Reshaping a minibinder against a cyclase

A glutamate on one of the target's helices is the most crowded spot in this binding site, with binder side chains gathered around it and a phenylalanine one turn away. The target is a cyclase, possibly a single domain of it, and the binder is a helical miniprotein of 81 residues.

Target sequence: MAYILVRHDVENFDEWKPHFDDHDDFRVESGQQSYQLYRTESDPNALVMLFEFDTMANARSFAQSDDLREKMTEAGVQGEPEIAYLEQIAAKTGTEQSA

Starting binder: SDEAAALNQQLIEAARRGDHDEAGRVAPRLIEAMRREPASISDLQSDIARNQRLAERHPEHADQFRAVVEELERQLREAQQ

Modelled complex:
Amino acid sequence: MAYILVRHDVENFDEWKPHFDDHDDFRVESGQQSYQLYRTESDPNALVMLFEFDTMANARSFAQSDDLREKMTEAGVQGEPEIAYLEQIAAKTGTEQSA
Amino acid sequence: SDEAAALNQQLIEAARRGDHDEAGRVAPRLIEAMRREPASISDLQSDIARNQRLAERHPEHADQFRAVVEELERQLREAQQ
Repeated sequence: MAYILVRHDVENFDEWKPHFDDHDDFRVESGQQSYQLYRTESDPNALVMLFEFDTMANARSFAQSDDLREKMTEAGVQGEPEIAYLEQIAAKTGTEQSA
Repeated sequence: SDEAAALNQQLIEAARRGDHDEAGRVAPRLIEAMRREPASISDLQSDIARNQRLAERHPEHADQFRAVVEELERQLREAQQ
């Protein structure tokens, strides 16, 4: 599994969220397995997303796609998103951390 | 490979907009890229599953996605020898 951490601001969250939801089918077809969406406590238009993808190559290709850039513009994303490609090295879900 | 992943993404985008000519151009390039840089067994299994679902979701482009699956299955069999 591969992960993408995305940070960006939006012009208006209530206008952005429907675009994000409508895009889910394309993300799933591109390899998305799950996501977590967060709002910054002190700035509700500063968003953080963690996407889980099936492979790192698919995650990079999705994140660099022209379709994604067009959709972000349509949804009111402001500025350049900060994107990090991540490998999960530990997690705890009611069990001890695996080695 | 990154090249194969990018071409697979282009094939998905062509299928979603109904661009049969682009899909027909991209699929052979994708298969060639997969041959040049075979993926790991784990990545092959993931890509087989994803392209099988894409063939089901895009029946007008199923032959392109199935051709991709056939190449990936061939590579998986070879990697498991």

The glutamate is target Glu29, and its neighbor is Phe26. The binder's first helix runs past both and reaches target Ala57, Arg60 and Ser61. Its third helix also meets Glu29, along with target Asp54, Thr55 and Asn58.

Every structure and change in binding described here is computed, and none has been measured in a lab. Each mutant carries one or two swaps in the binder and is compared with the baseline, the best design so far.

The first mutant is Asp47Asn, in the third helix. The aspartate hydrogen-bonds to target Asn58 and lies close to target Asp54, which is also negative. Predicted binding with Asp47Asn improves, and this mutant becomes the baseline. Asparagine keeps the hydrogen bond. It has nearly the same shape as aspartate but no charge, so the gain probably comes from relieving the repulsion.

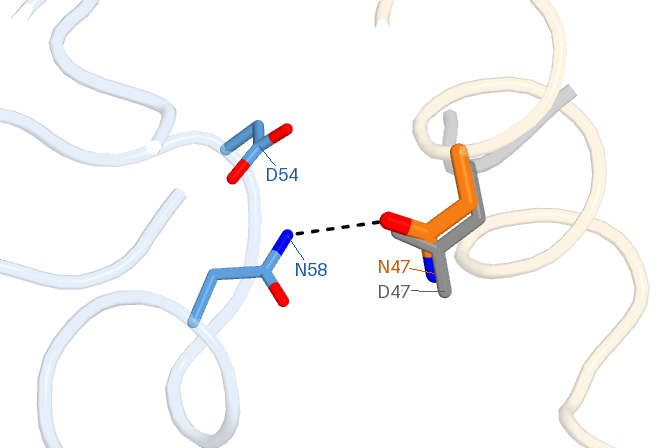
Asp47Asn beside target Asp54 and Asn58, with the old side chain in gray, the new one in orange and the target's residues in blue. Dashes in these pictures mark polar contacts in a single prediction; the discussion ignores those that don't recur across predictions.

Ala6Gln + Ser46Ala changes both contact helices. Binder Ala6 has a backbone hydrogen bond with target Ser61, and binder Ser46 rests against target Asp54. Due to these swaps, the modelled interaction is reinforced, and both join the baseline. Gln6 only grazes target Ser61 and Gln64, while Ala46 brushes target Asp54 and Thr55. Such light contacts do not explain the gain, and neither swap can take the credit alone.

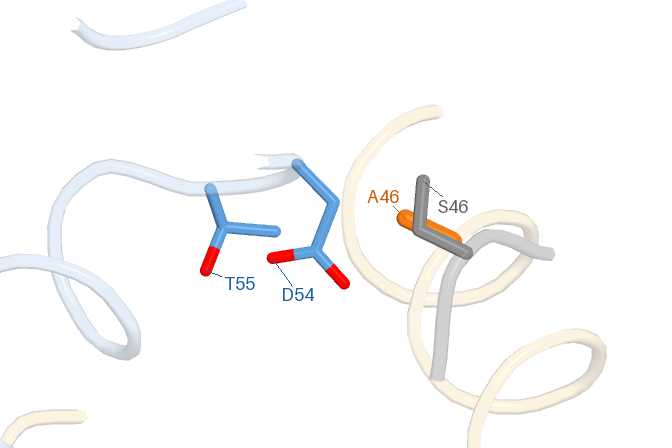
Ser46Ala with target Asp54 and Thr55.

Arg16His replaces a first-helix arginine that lies against target Phe26 and forms a salt bridge with target Glu29. For Arg16His, the computed verdict on binding is unfavorable, so the arginine stays. Histidine still touches Phe26, but offers Glu29 a hydrogen bond in place of the salt bridge. Being shorter and mostly uncharged, it is probably a poorer partner for the carboxylate.

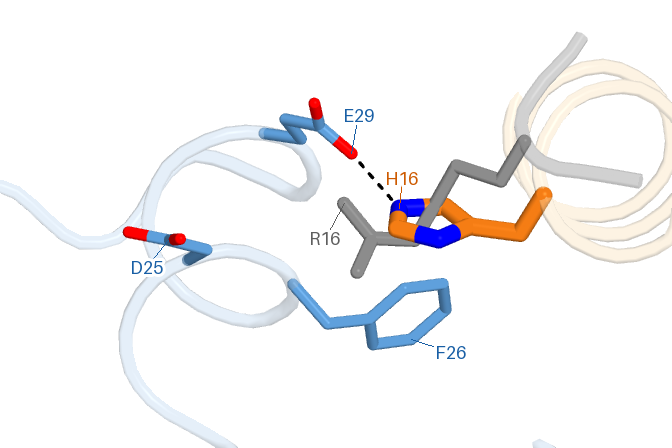
Arg16His with target Asp25, Phe26 and Glu29.

Asp43Glu + Ala46Ser alters the third helix, where Asp43 leans on target Thr55 and Ala46 skims target Asp54 and Thr55. With the binder modified this way, its predicted affinity falls sharply, and the pair is dropped. Glu43 still meets Thr55, and the restored serine settles against Asp54 again. The contacts show no clear cause, and either the longer acid or the returning hydroxyl could be responsible.

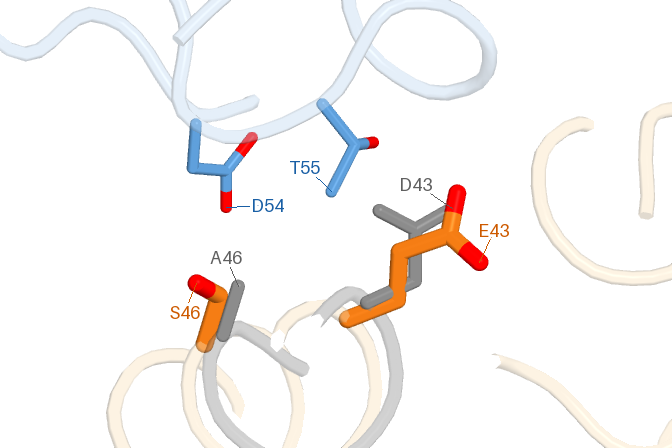
Asp43Glu + Ala46Ser with target Asp54 and Thr55.

Ser1Leu sits at the binder's amino terminus, where the serine makes only glancing contact with target Ala57. Carrying Ser1Leu, the binder is expected to attach with about equal firmness, and the baseline is unchanged. Leucine reaches target Gln64, and binder Asp2 now rests on Ala57. Chain ends tend to be mobile, which may be why added contact here is worth so little.

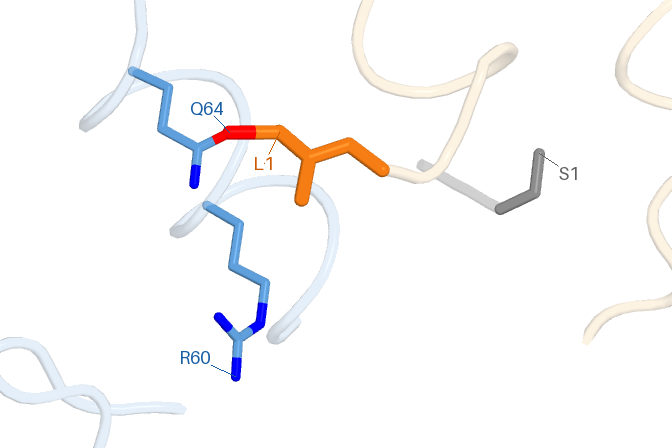
Ser1Leu with target Arg60 and Gln64, the old binder superimposed on the new pose.

Asp2Lys + Arg16Lys puts two lysines in the first helix. Asp2 lightly touches target Ala57 and Arg60, while Arg16 contacts target Phe26 and pairs with Glu29. The predicted interaction between the target and this mutant suffers badly, and it is set aside. Lys2 finds no stable partner, and Lys16 keeps the Phe26 contact without the salt bridge. That loss is a plausible cause, though a positive charge near target Arg60 could add to it.

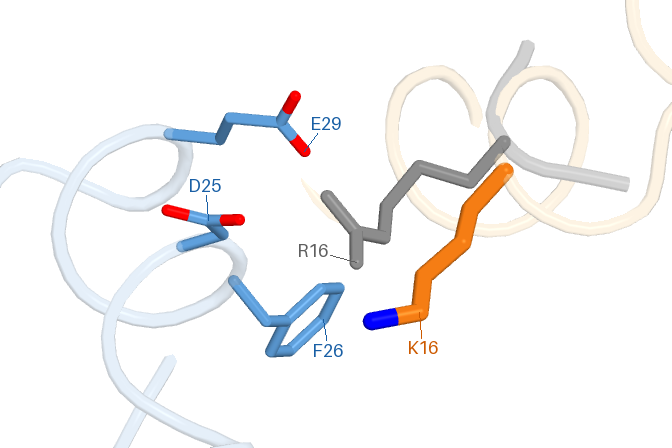
Arg16Lys with target Asp25, Phe26 and Glu29.

Arg16Tyr + Asp43Glu exchanges the arginine spanning target Phe26 and Glu29 for an aromatic residue, and lengthens the acid resting on target Thr55. Modelled binding with this pair worsens greatly, so neither is kept. Tyr16 lies against Phe26, Glu43 stays on Thr55, and binder Gln9 picks up target Ser61. The salt bridge from position 16 is missing again, but this mutant cannot separate the effects of its two swaps.

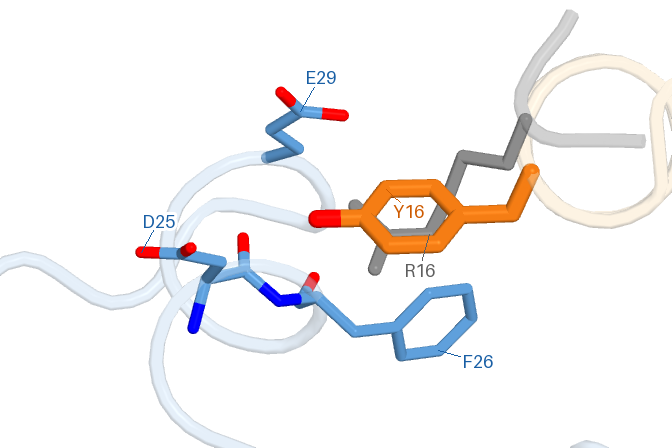
Arg16Tyr with target Asp25, Phe26 and Glu29.

Arg16Tyr now comes alone, replacing the same partner of target Phe26 and Glu29. Due to this swap, the computed interaction is severely undermined, and the baseline stands. Tyrosine presses against both target residues, and binder Gln9 again touches target Ser61, but packing apparently cannot replace the charge pair. The tyrosine is enough to cause a large loss, so the previous mutant says little about Asp43Glu.

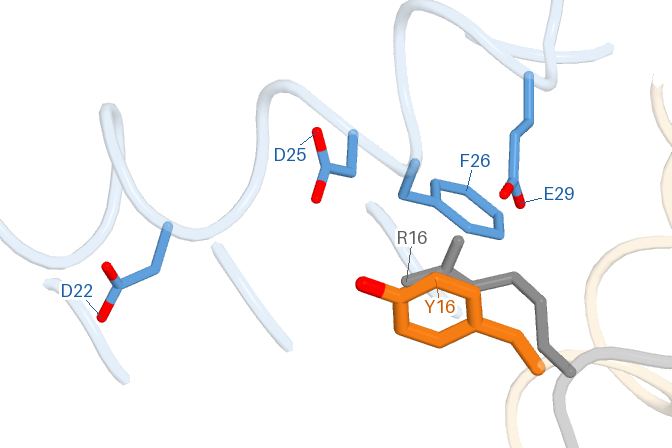
Arg16Tyr with target Asp22, Asp25, Phe26 and Glu29.

Arg50Gln + Leu54Arg moves an arginine one turn along the third helix. Binder Arg50 hydrogen-bonds to target Asn58 and the backbone of Glu29, touches Ser30 and forms a salt bridge with Asp54. Binder Leu54 lies against target Glu29. The predicted verdict on binding is strongly unfavorable, and the pair is rejected. The binder can no longer be placed reliably, so there are no new contacts to read. Losing the Arg50 network is a likely reason, though the swap at binder position 54 may share the blame.

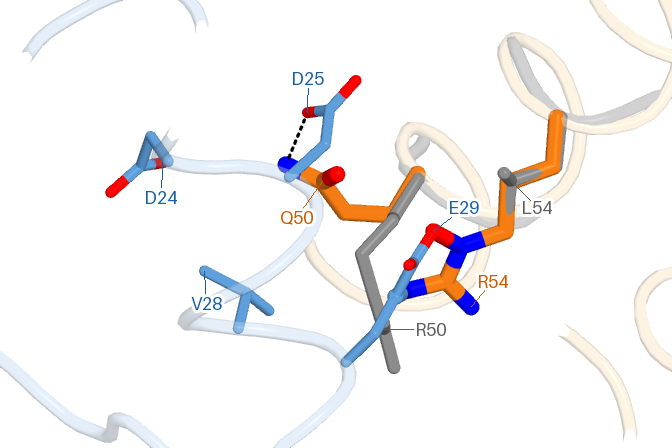
Arg50Gln + Leu54Arg with target Asp24, Asp25, Val28 and Glu29, the old binder superimposed on the new pose.

Glu60Lys reverses the charge of a binder loop residue that has no lasting contact with the target. With this modification, the binder's predicted affinity holds roughly steady, and the baseline keeps its glutamate. The lysine finds no partner either. Extra positive charge seems to do little when it is out of reach of the target's acids.

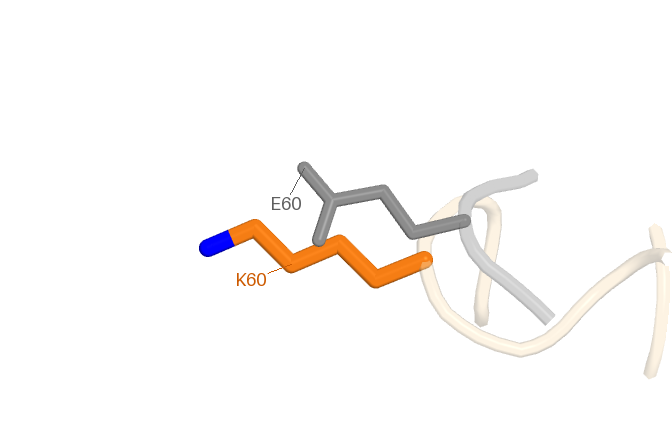
Glu60Lys, with no target residue near enough to draw.

Ile12Asn + Glu13Arg changes the middle of the first helix. Both old residues rest on target Phe26, and Ile12 also touches target Glu29. Carrying these swaps, the binder is expected to attach far less firmly, and they are discarded. No trustworthy arrangement of the complex emerges. A polar amide may be a poor substitute for isoleucine beside an aromatic ring, but its effect cannot be separated from the charge reversal next door.

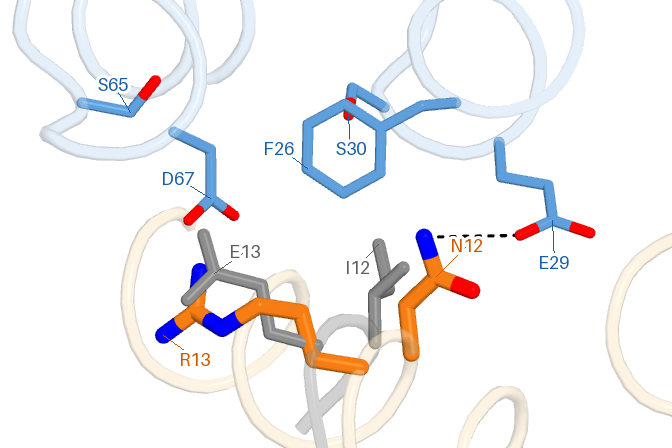
Ile12Asn + Glu13Arg with target Phe26, Glu29, Ser30, Ser65 and Asp67.

Arg16Lys on its own keeps a positive charge where the arginine meets target Phe26 and Glu29. The modelled interaction between the target and this mutant suffers, and arginine is retained. Lysine touches Phe26 but forms no salt bridge, which suggests that arginine's reach and broad guanidinium group matter as well as its charge. The loss is smaller than with Asp2Lys + Arg16Lys, so Asp2Lys probably did some harm in that pair.

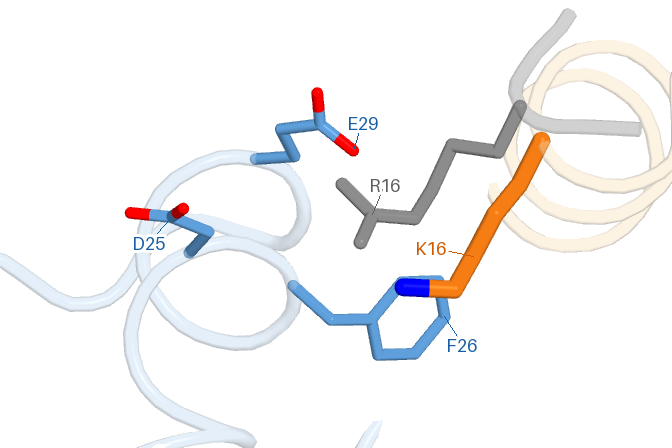
Arg16Lys beside target Asp25, Phe26 and Glu29.

Asp2Trp + Arg50Tyr brings in two aromatic side chains. Asp2 grazes target Ala57 and Arg60, while Arg50 links target Glu29, Ser30, Asp54 and Asn58. Predicted binding with these swaps worsens steeply, and the baseline stays. The binder's position becomes too uncertain to interpret. Both mutants lacking Arg50 behave this way, which points to its importance, although each carries a second swap.

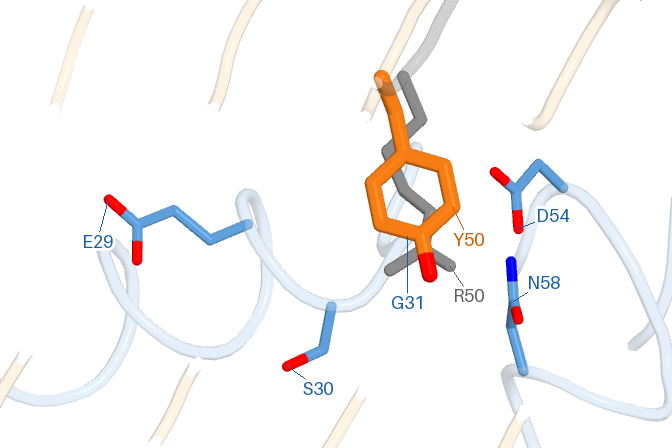
Arg50Tyr with target Glu29, Ser30, Gly31, Asp54 and Asn58.

Gln9Asn + Arg16Asn shortens two first-helix side chains. Gln9 hydrogen-bonds to target Ser30, and Arg16 engages target Phe26 and Glu29. Due to this pair, the predicted interaction is undermined, and neither swap goes forward. Asn9 bonds to target Ser61 instead, and Asn16 is left with a hydrogen bond to Glu29. Elsewhere, binder Asp2 gains a salt bridge with target Arg60, while binder His58 stops packing against Glu29. The losses around Glu29 plausibly outweigh the gain at the edge.

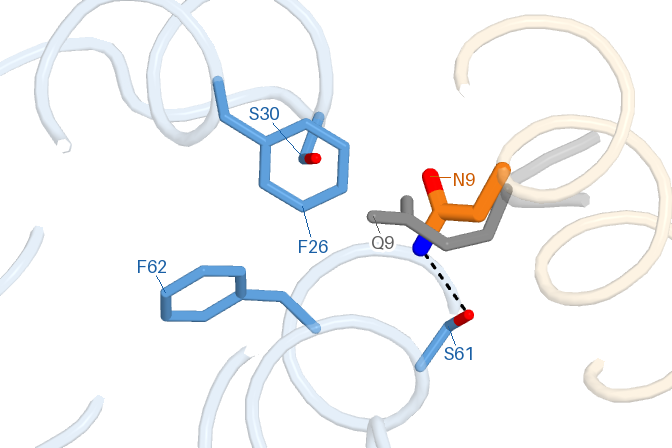
Gln9Asn with target Phe26, Ser30, Ser61 and Phe62.

Ala46Ile adds bulk to the third helix, where alanine only just reaches target Asp54 and Thr55. Looking at Ala46Ile, the computed binding verdict is very unfavorable, so alanine remains. Isoleucine makes fuller contact with both residues, but binder Arg50 loses its salt bridge to Asp54 and its contact with target Ser30. The branched side chain probably crowds the arginine out of place. It is worth checking what a swap costs its neighbors as well as what it touches.

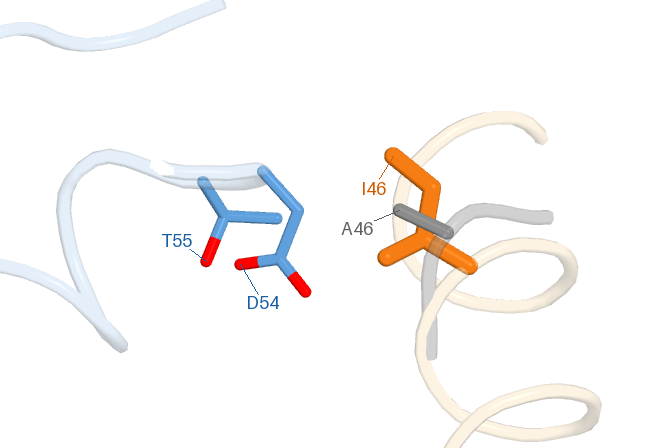
Ala46Ile with target Asp54 and Thr55.

Gln9Leu replaces the first-helix amide that hydrogen-bonds to target Ser30 with a hydrocarbon side chain. Through this swap, the binder's predicted affinity rises, and the mutant becomes the baseline. Leucine gives up the hydrogen bond and nestles against target Phe26 and Ser61. It likely extends the nonpolar cover that binder Ile12 gives the ring, which can be worth more than a hydrogen bond that competes with water.

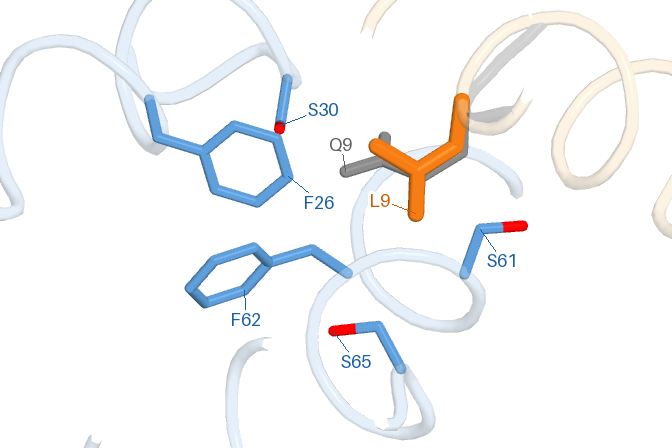
Gln9Leu with target Phe26, Ser30, Ser61, Phe62 and Ser65.

Gln6Arg lies one turn earlier, where the glutamine in this baseline has a backbone hydrogen bond with target Ser61. Carrying Gln6Arg, the binder is predicted to attach about as firmly as before, and glutamine stays. The arginine merely brushes Ser61. Alanine, glutamine and arginine all make little side-chain contact here, which may explain the tolerance.

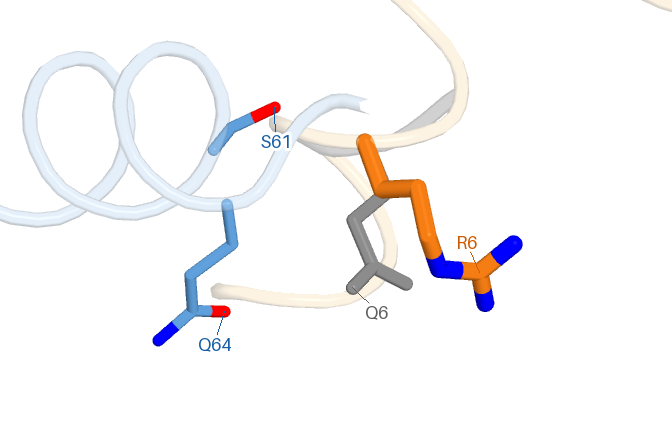
Gln6Arg with target Ser61 and Gln64.

Ala5Ile + Ile12Leu reshapes two nonpolar residues of the first helix. Ala5 sits against target Ala57, and Ile12 against target Phe26 and Glu29. The computed interaction between the target and this mutant suffers heavily, and the pair is dropped. The binder has no dependable placement. Isoleucine may be too large at position 5, or leucine may branch in an awkward place at position 12, but the pair cannot tell us which.

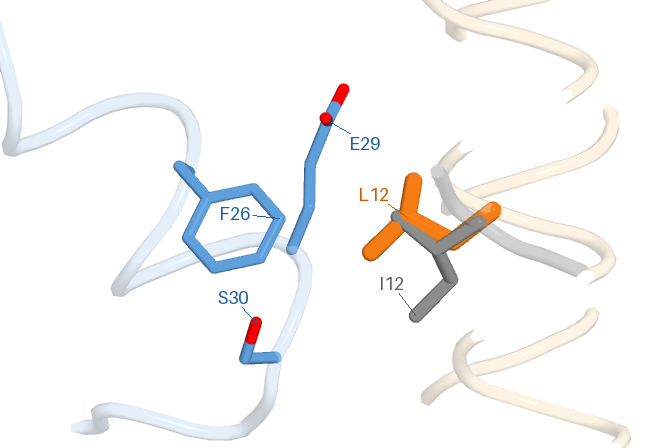
Ile12Leu with target Phe26, Glu29 and Ser30.

Asp2Ile + Arg16His changes both ends of the first helix. In this baseline Asp2 skims target Ala57, Arg60 and Ser61, while Arg16 rests on target Phe26 and forms salt bridges with Asp25 and Glu29. Predicted binding with this pair worsens greatly, and the baseline holds. Ile2 settles against Arg60 and Ser61, and His16 touches Phe26 and Glu29, hydrogen-bonding to the latter. Binder Leu9 loses target Ser61, and binder Glu13 comes near the like charge of target Asp67. The lost salt bridges probably contribute, though these wider shifts may matter too.

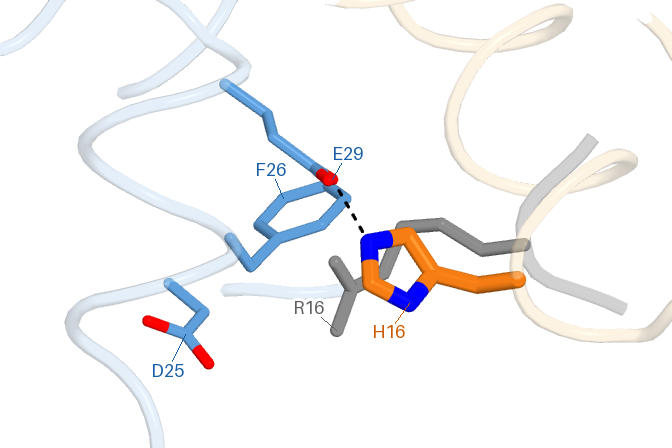
Arg16His beside target Asp25, Phe26 and Glu29.

The best design overall is the baseline reached with Gln9Leu. It carries Ala6Gln + Gln9Leu + Ser46Ala + Asp47Asn and is predicted to bind far better than the starting binder, with a confidently modelled interface.

Final binder: SDEAAQLNLQLIEAARRGDHDEAGRVAPRLIEAMRREPASISDLQANIARNQRLAERHPEHADQFRAVVEELERQLREAQQ

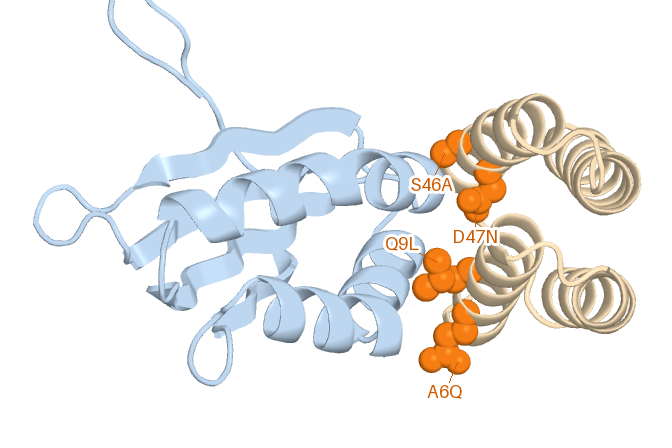
The whole final complex, with the target in pale blue, the binder in pale orange and the side chains that differ from the start as orange spheres.

The predictions favor a binder that covers target Phe26 with nonpolar side chains and meets the nearby acids with arginines. On the first helix, that means leucine at position 9, alongside the retained Ile12 and Glu13. Position 16 has the clearest requirement: arginine lies on the ring while reaching target Asp25 and Glu29, and histidine, lysine and tyrosine each weaken predicted binding there. Binder Leu54, Arg57 and His58 complete the cluster around target Glu29, though no mutant isolates their contributions.

On the third helix, the predictions favor a neutral amide at position 47, which bonds to target Asn58 without repelling Asp54. They also favor a small residue at position 46, apparently to leave binder Arg50 room to reach Asp54. Keeping binder Arg50, Ala5, Ile12, Glu13 and Asp43 is prudent, although that evidence comes only from paired swaps. The things to avoid are an acid facing target Asp54, bulk at binder position 46, and trading an arginine salt bridge for packing or a neutral hydrogen bond. The single swaps at binder positions 1, 6 and 60 leave predicted binding about where it was.